# Mutating a nanobody against carbamoyl-phosphate synthase

Our target is bacterial carbamoyl-phosphate synthase (glutamine-hydrolyzing).

Target sequence, possibly a single domain: MDAVRNVSTKISYGIEGSGKHVAILDFGIKQNIINCFKARGCKITVFNGFTSAKDVLAVNPDLVFLSNGPGDPADLVEVIEVMKELVSKVPITGICLGHQLLAIALGGKTSKLKFGHRGCNHPVKDLEENKVYITSQNHGYYVSELPKEMKVTHLSVNDGTIEGMRHNKLPIFSVQFHPEACPGPKDIEVIFDKFLQVN

Starting nanobody, numbered sequentially along the chain: EVQLVESGGGVVQPGGSLRLSCAASGFSVADHGGYWYRQAAGIERELIAAINEGGVTWYVDSVKGRFTISRDNSENTMYLQMNSLRAEDTGLYYCATIARISRGLQRVYWGQGTLVTVSS

Computed backbone of the complex, before any changes:
């Protein structure tokens, strides 16, 4: 399936900023994700989703962000290989598809939801902050298993599925839900601050 | 292998109390987060109580002040003390944790559930 190839930017582009330099791998990124990084003063480079690790690292980013996108993450074998090359070399964050790809690259597994998580009223517990947030979700796959080097950071209130993860040692943090797409209070946008602080 | 076994469910009148137990094997409750979910008939299950590795607790608003999650490391068991029970607390109660399977992977594990019925 080439759905990501159809929606990814064909030509890399940049957005000026005085803050951290975020290199984005674009798998069909929602514009409001870019807006959230812009609002935090970031310099942004947006790459085609199939860009090599070498080319991503050549712009010396402060972190890599893996976007949302369509399809089964397990089908994106070449992207997964790029993620494996990046993992030990640069901080990595992600949302939705990016979260799923990163989990596979780290040795985890994804599974298909029977009906999907779709809508704007999905409660998620942040296990580290000990708080529940209402989130927007639009996905048919989820991370079902993680290697022991990872920690689950977020858990679905309704079905107990994994909704967020970080690495115990490496600067890696990602979430399944869409913090940029909140129809109510924008308190979940704190996730973007956590991305920029990943350590 | 990781197992969770709930017990302590039963029939109780409104205003009554029950203590649910979640006996764990294959991991230490001292080193893992613990969770209680409940599921009423025809409704999605919901997270109602949690305890982290450091003993910090969380409760959904509908049970806050009435339910207490705890654990006993010497018995390797997690508990849910339920006081001031109401008809809407009727449901199947599951404990859960995130624990390692063989080959170094981890996932969410569930017990089989214990039924709580609050009726006059």
């Amino acid at each position: 399936m080439d759905a990501v190839r159809n929606v990814s930017t064909k030509i890399s582009y940049g957005i000026e900023g005085s803050g951290k330099h975020v290199a984005i791998l674009d798998f069909g990124i929602k514009q409001n994700i870019i807006n959230c990084f812009k609002a935090r003063g970031c310099k942004i480079t947006v790459f085609n989703g199939f860009t090599s690790a070498k080319d991503v690292l050549a712009v010396n980013p402060d972190l890599v962000f893996l976007s949302n996108g369509p399809g089964d993450p397990a089908d994106l074998v070449e992207v997964i290989e790029v993620m494996k090359e990046l993992v030990s070399k640069v901080p990595i964050t992600g949302i939705c598809l990016g979260h799923q790809l990163l989990a596979i690259a780290l040795g985890g597994k994804t599974s298909k939801l029977k009906f999907g998580h779709r809508g704007c009223n999905h409660p998620v517990k942040d296990l580290e902050e000990n708080k529940v947030y209402i989130t927007s979700q639009n996905h048919g796959y989820y991370v079902s298993e993680l290697p022991k080097e990872m920690k689950v950071t977020h858990l679905s209130v309704n079905d107990g599925t994994i909704e967020g993860m970080r690495h115990n040692k490496l600067p890696i943090f990602s979430v399944q839900f869409h913090p940029e797409a909140c129809p109510g209070p924008k308190d979940i946008e704190v996730i973007f601050d956590k991305f920029l602080q990943v350590n | 292998e990781v197992q969770l076994v709930e017990s302590g469910g039963g029939v109780v009148q409104p205003g009554g109390s029950l203590r649910l137990s979640c006996a764990a094997s294959g991991f230490s409750v001292a080193d893992h987060g613990g969770y209680w979910y409940r599921q009423a008939a025809g409704i999605e299950r919901e997270l109602i109580a949690a305890i982290n590795e450091g003993g910090v607790t969380w409760y959904v608003d509908s049970v806050k002040g009435r339910f207490t999650i705890s654990r006993d490391n010497s018995e390797n068991t997690m508990y849910l003390q339920m006081n001031s029970l109401r008809a809407e607390d009727t449901g199947l109660y599951y404990c859960a944790t995130i624990a390692r399977i063989s080959r170094g992977l981890q996932r969410v594990y569930w017990g089989q559930g214990t039924l709580v019925t609050v009726s006059s």

Structures and outcomes alike are computed rather than measured, with effects on binding read from how the predicted interfaces are rated.

## Arginine 103 to serine

We begin in the binder's CDR3 with arginine 103 to serine, and the mutant ranks higher than the starting design. Arg103 sits near the target's Lys109, positive beside positive, while serine makes no lasting contact. Relief of that repulsion probably outweighs losing a backbone hydrogen bond between binder Gly104 and target Lys148. This mutant becomes the reference, the best design so far, on which we build.

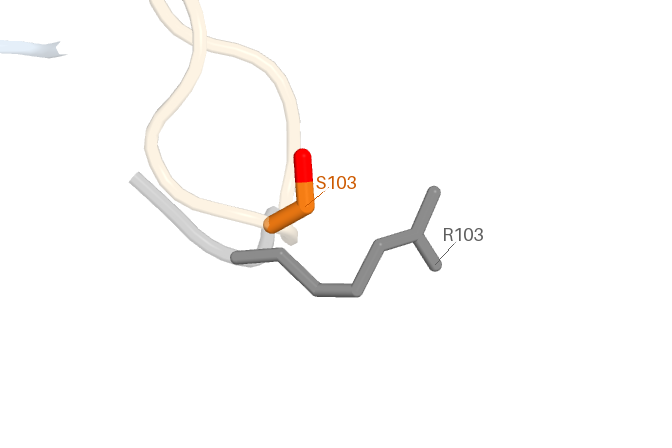
Arginine 103 to serine, with the old side chain gray and the new one orange; target residues, otherwise blue, are too distant to appear. Only one of the repeated predictions is pictured each time, with dashes for its possible hydrogen bonds; some don't hold up in repeat predictions, and the text doesn't count them.

## Leucine 105 to phenylalanine

Changing leucine 105 to phenylalanine, also in CDR3, ranks far lower. Leucine nestles against the target's Lys109, Glu145, Leu146 and Pro147. With phenylalanine, no reliable complex is predicted, so we can only infer that a larger, rigid ring fits poorly there. We keep leucine.

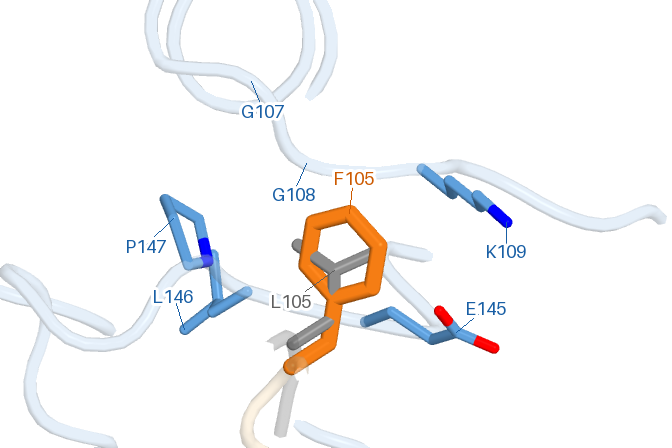
Leucine 105 to phenylalanine, beside target Lys109, Glu145, Leu146 and Pro147.

## Tyrosine 35 to arginine, arginine 100 to glycine

Now we pair tyrosine 35 to arginine in CDR1 with arginine 100 to glycine in CDR3. The ranking is far lower, and the binder's placement becomes uncertain. In the reference, Tyr35 lies against target Leu127 and Leu155, and Arg100 against target Lys148. A charge may be unwelcome between leucines, and glycine may loosen the loop, but we cannot separate the two. Neither is kept.

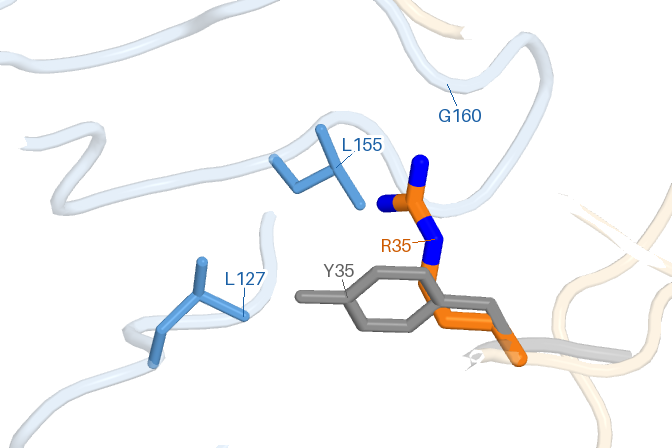
Tyrosine 35 to arginine, overlaid on the reference pose, with target Leu127, Leu155 and Gly160.

## Glycine 54 to aspartate, valine 56 to threonine, isoleucine 101 to asparagine

This mutant combines glycine 54 to aspartate and valine 56 to threonine in CDR2 with isoleucine 101 to asparagine in CDR3. It ranks higher. Binder position 54 still has no stable partner, and position 56 still grazes target Asn130. Where Ile101 only brushes target Glu145, however, asparagine donates a hydrogen bond to it. That polar match could explain the gain, although binder Arg100 stops resting on target Lys148 and no mutation is tested alone. All three enter the reference.

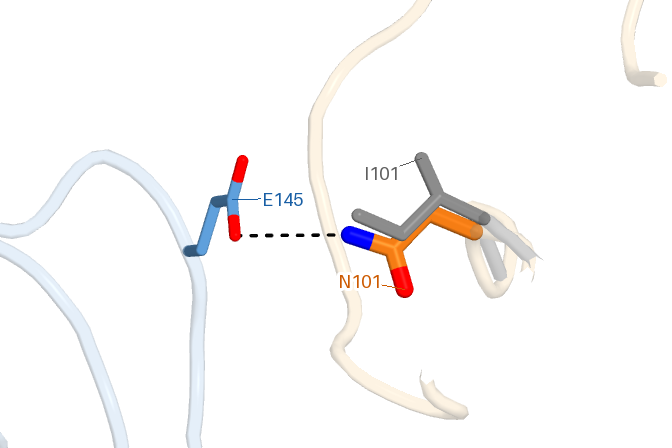
Isoleucine 101 to asparagine, beside target Glu145.

## Alanine 50 to glutamine

With alanine 50 to glutamine in CDR2, the design ranks far lower. Alanine scarcely reaches target Lys125, whereas glutamine hydrogen-bonds to it. Meanwhile, binder Gln106 loses its bond to the backbone of target Met150. Perhaps accommodating the longer side chain disturbs the fit elsewhere. Alanine stays.

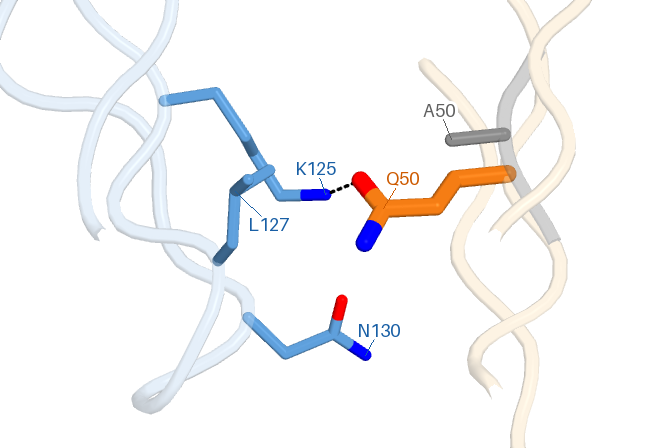
Alanine 50 to glutamine, with target Lys125, Leu127 and Asn130.

## Tyrosine 35 to phenylalanine, tryptophan 58 to serine

Next come tyrosine 35 to phenylalanine in CDR1 and tryptophan 58 to serine in CDR2, which together rank lower. Phenylalanine preserves the contacts with target Leu127 and Leu155. Tryptophan's broad ring covers target Lys125, Asn130 and Val132, and serine replaces that coverage with hydrogen bonds to Lys125 and Asn130. The lost packing seems the likelier cost, though this pair alone cannot tell us. The reference stands.

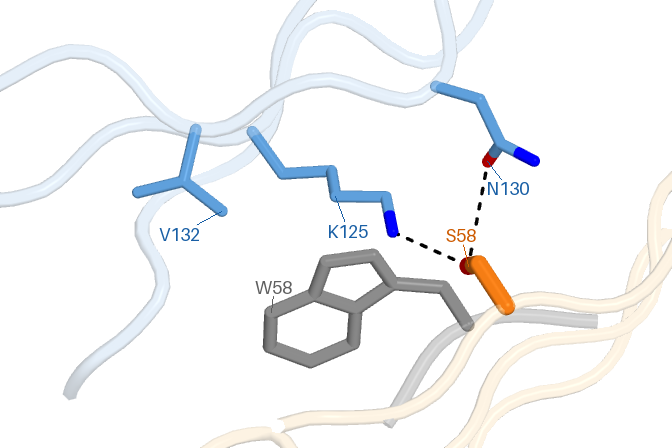
Tryptophan 58 to serine, with target Lys125, Asn130 and Val132.

## Tyrosine 35 to leucine, glycine 104 to tryptophan

Tyrosine 35 to leucine in CDR1, together with glycine 104 to tryptophan in CDR3, ranks far lower. Leucine loses target Leu127 and only skims Leu155. Tryptophan turns a glancing contact with target Lys148 into packing and a backbone hydrogen bond. The cause could be leucine's shorter reach, or a loop that needs glycine's flexibility. We keep neither.

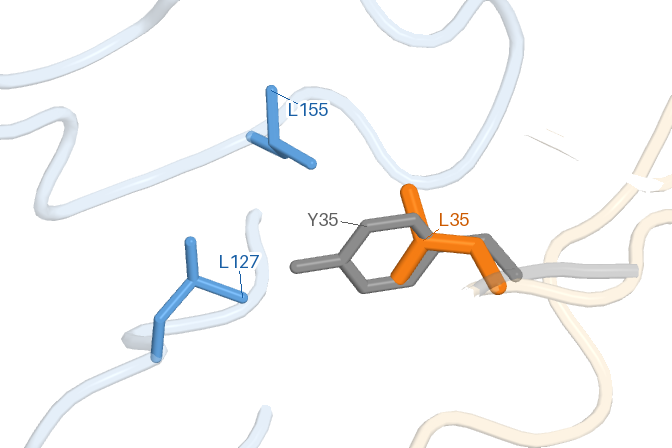
Tyrosine 35 to leucine, with target Leu127 and Leu155.

## Alanine 30 to serine, arginine 100 to isoleucine

When we combine alanine 30 to serine in CDR1 with arginine 100 to isoleucine in CDR3, the mutant ranks higher. Binder position 30 has no consistent contact either way. In the current reference, Arg100 hydrogen-bonds to the backbone of target Lys148; isoleucine instead packs against that residue. Lysine's long hydrocarbon stem can suit a nonpolar neighbour, which may explain the gain even as binder Asn101 loses its bond to target Glu145. Both mutations carry forward.

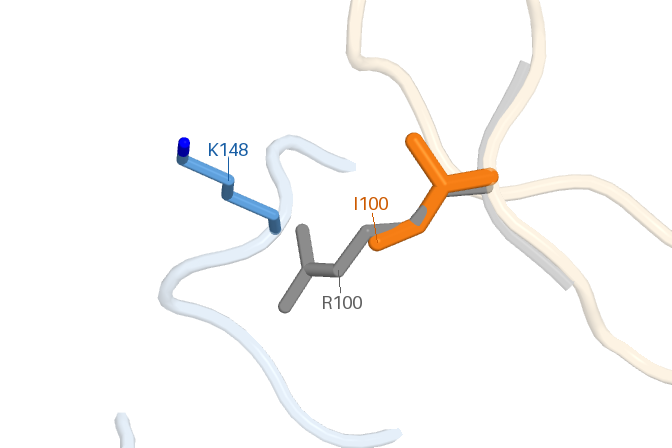
Arginine 100 to isoleucine, beside target Lys148.

## Aspartate 54 to glycine, glutamine 106 to alanine, valine 108 to isoleucine

Here aspartate 54 to glycine in CDR2 joins glutamine 106 to alanine and valine 108 to isoleucine in CDR3. The result ranks far lower, without a dependable pose. In the reference, Asp54 has no regular partner, and Val108 lightly meets target Leu155, Gly160 and Ile162.

Binder Gln106 is much more involved. It pairs backbones with target Leu146, rests against Leu146 and Lys148, and hydrogen-bonds to the backbones of Pro147 and Met150. Removing its amide is the leading suspect, though unproven. The reference is unchanged.

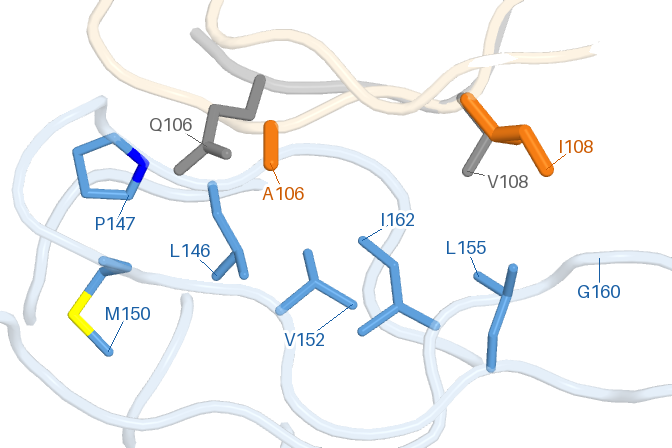
Glutamine 106 to alanine and valine 108 to isoleucine, overlaid on the reference pose, near target Leu146, Pro147, Met150 and Leu155.

## Asparagine 52 to tryptophan, glycine 104 to glutamate, valine 108 to histidine

Take asparagine 52 to tryptophan in CDR2, plus glycine 104 to glutamate and valine 108 to histidine in CDR3. This mutant ranks far lower, and its pose shifts. Where Asn52 grazes target Leu127, tryptophan reaches target Ile134 and Pro185 and bonds to the Val132 backbone. Glutamate loses glycine's faint contacts with target Pro147 and Lys148, while histidine settles on target Val157.

In the shifted pose, binder Glu44 meets target Phe115, but binder Tyr35 leaves target Leu127 and binder Tyr37 leaves target Ser156 and Gly160. The new contacts apparently cannot replace the old, and nothing carries forward.

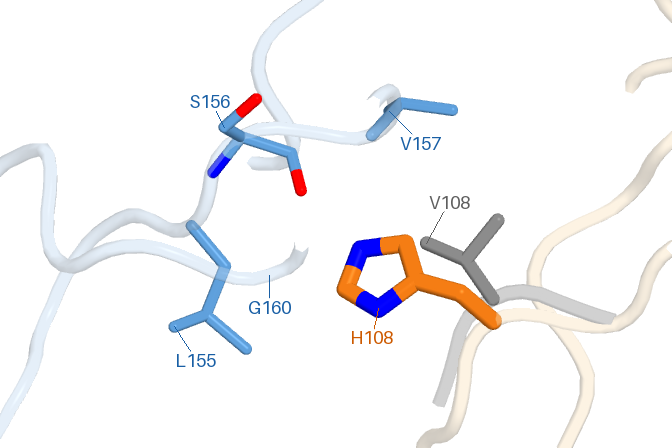
Valine 108 to histidine, with the reference binder overlaid on the new pose, near target Leu155, Ser156, Val157 and Gly160.

## Arginine 107 to asparagine

On its own, arginine 107 to asparagine in CDR3 ranks far lower. Arginine only brushes target Ser144 and Glu145, and asparagine actually packs against Glu145, so the contacts do not explain the drop. We retain arginine.

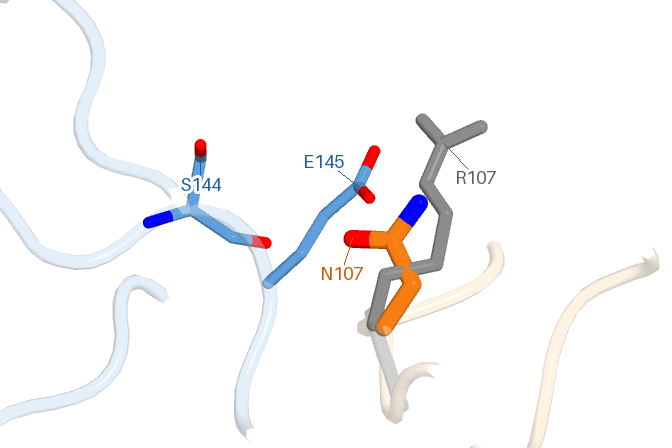
Arginine 107 to asparagine, with target Ser144 and Glu145.

## Arginine 107 to glutamine

What about arginine 107 to glutamine? It also ranks far lower, and yields no trustworthy complex. Both replacements remove a positive charge near target Glu145, so longer-range attraction may matter, or arginine may support the loop's shape. Arg107 stays.

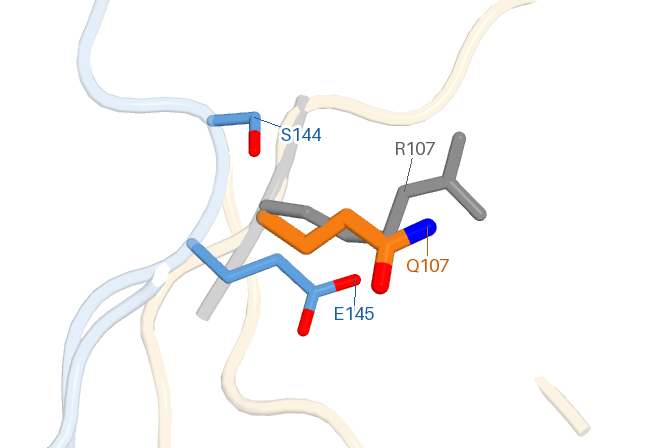
Arginine 107 to glutamine, overlaid on the reference pose, with target Ser144 and Glu145.

## Serine 30 to alanine, threonine 56 to lysine, serine 102 to glutamate

We now change serine 30 to alanine in CDR1, threonine 56 to lysine in CDR2 and serine 102 to glutamate in CDR3. The mutant ranks about level with the reference. Binder positions 30 and 102 remain without firm contacts, and lysine skims target Asn130 just as threonine does. These peripheral sites seem tolerant, and we keep the reference.

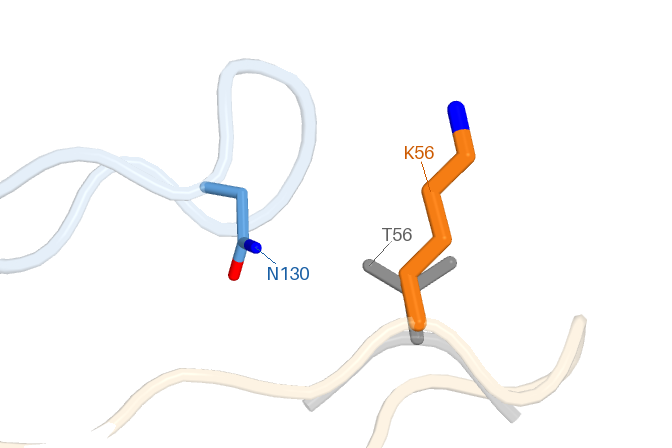
Threonine 56 to lysine, beside target Asn130.

## Tyrosine 35 to phenylalanine

Made alone, tyrosine 35 to phenylalanine leaves the ranking essentially unchanged. Either ring lies against target Leu127 and Leu155, so the hydroxyl appears dispensable. This also points to tryptophan 58 to serine as the cost in the earlier pair. The reference retains tyrosine.

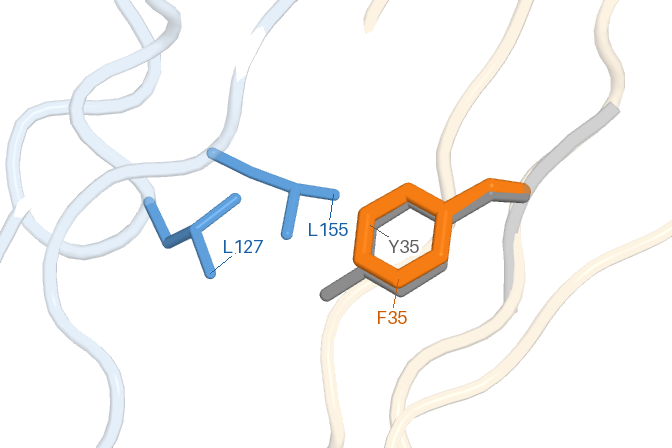
Tyrosine 35 to phenylalanine, with target Leu127 and Leu155.

## Isoleucine 98 to valine, leucine 105 to isoleucine, valine 108 to isoleucine

Within CDR3, we combine isoleucine 98 to valine, leucine 105 to isoleucine and valine 108 to isoleucine. Together they rank far lower. Val98 still meets target Val152, but Ile105 loses target Pro147 while keeping Glu145. Ile108 presses more closely on target Gly160, which binder Tyr37 gives up. All the side chains remain hydrophobic, so shape is probably the issue, though we cannot single out one mutation. None is kept.

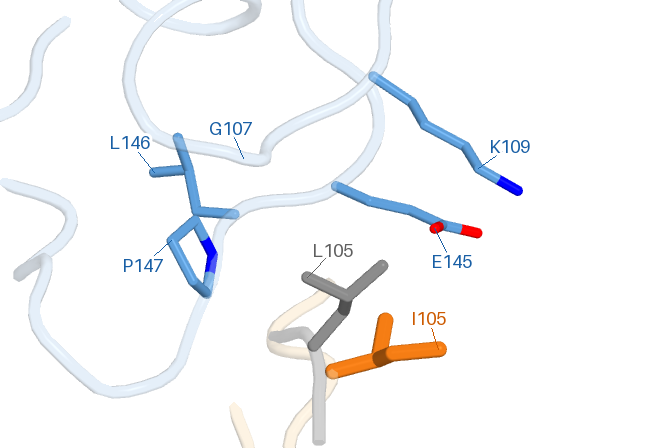
Leucine 105 to isoleucine, with target Lys109, Glu145, Leu146 and Pro147.

## The resulting design and what the target asks for

The best design ranks far higher than the start and has a confidently predicted interface. It carries alanine 30 to serine, glycine 54 to aspartate, valine 56 to threonine, arginine 100 to isoleucine, isoleucine 101 to asparagine and arginine 103 to serine.

Final sequence: EVQLVESGGGVVQPGGSLRLSCAASGFSVSDHGGYWYRQAAGIERELIAAINEDGTTWYVDSVKGRFTISRDNSENTMYLQMNSLRAEDTGLYYCATIAINSSGLQRVYWGQGTLVTVSS

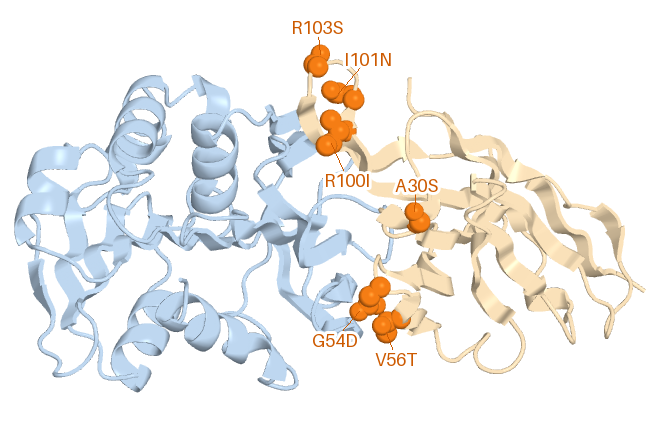
The final complex, with the target pale blue, the binder pale orange and side chains that differ from the start as orange spheres.

The predictions favor an aromatic ring at binder position 35, against target Leu127 and Leu155, and tryptophan at 58, across target Lys125, Asn130 and Val132. In CDR3 they favor leucine at 105 beside target Pro147, arginine at 107, and a small neutral residue at 103. Isoleucine at 100 against target Lys148 and glutamine at 106 along the target backbone also look favorable, though that evidence comes from combined mutations.

Unmutated binder residues carry much of the remaining modelled interface. In the framework, Tyr37, Glu44, Leu47 and Trp110 engage the target stretch from Ser156 to Gly160, while binder Glu53 forms a salt bridge with target Lys151.

The predictions argue against positive charge at binder position 103, a long side chain at 50, and reshaping the residue at 105. Above all, they favor preserving the fitted packing, since a new hydrogen bond alone is no assurance of stronger predicted binding.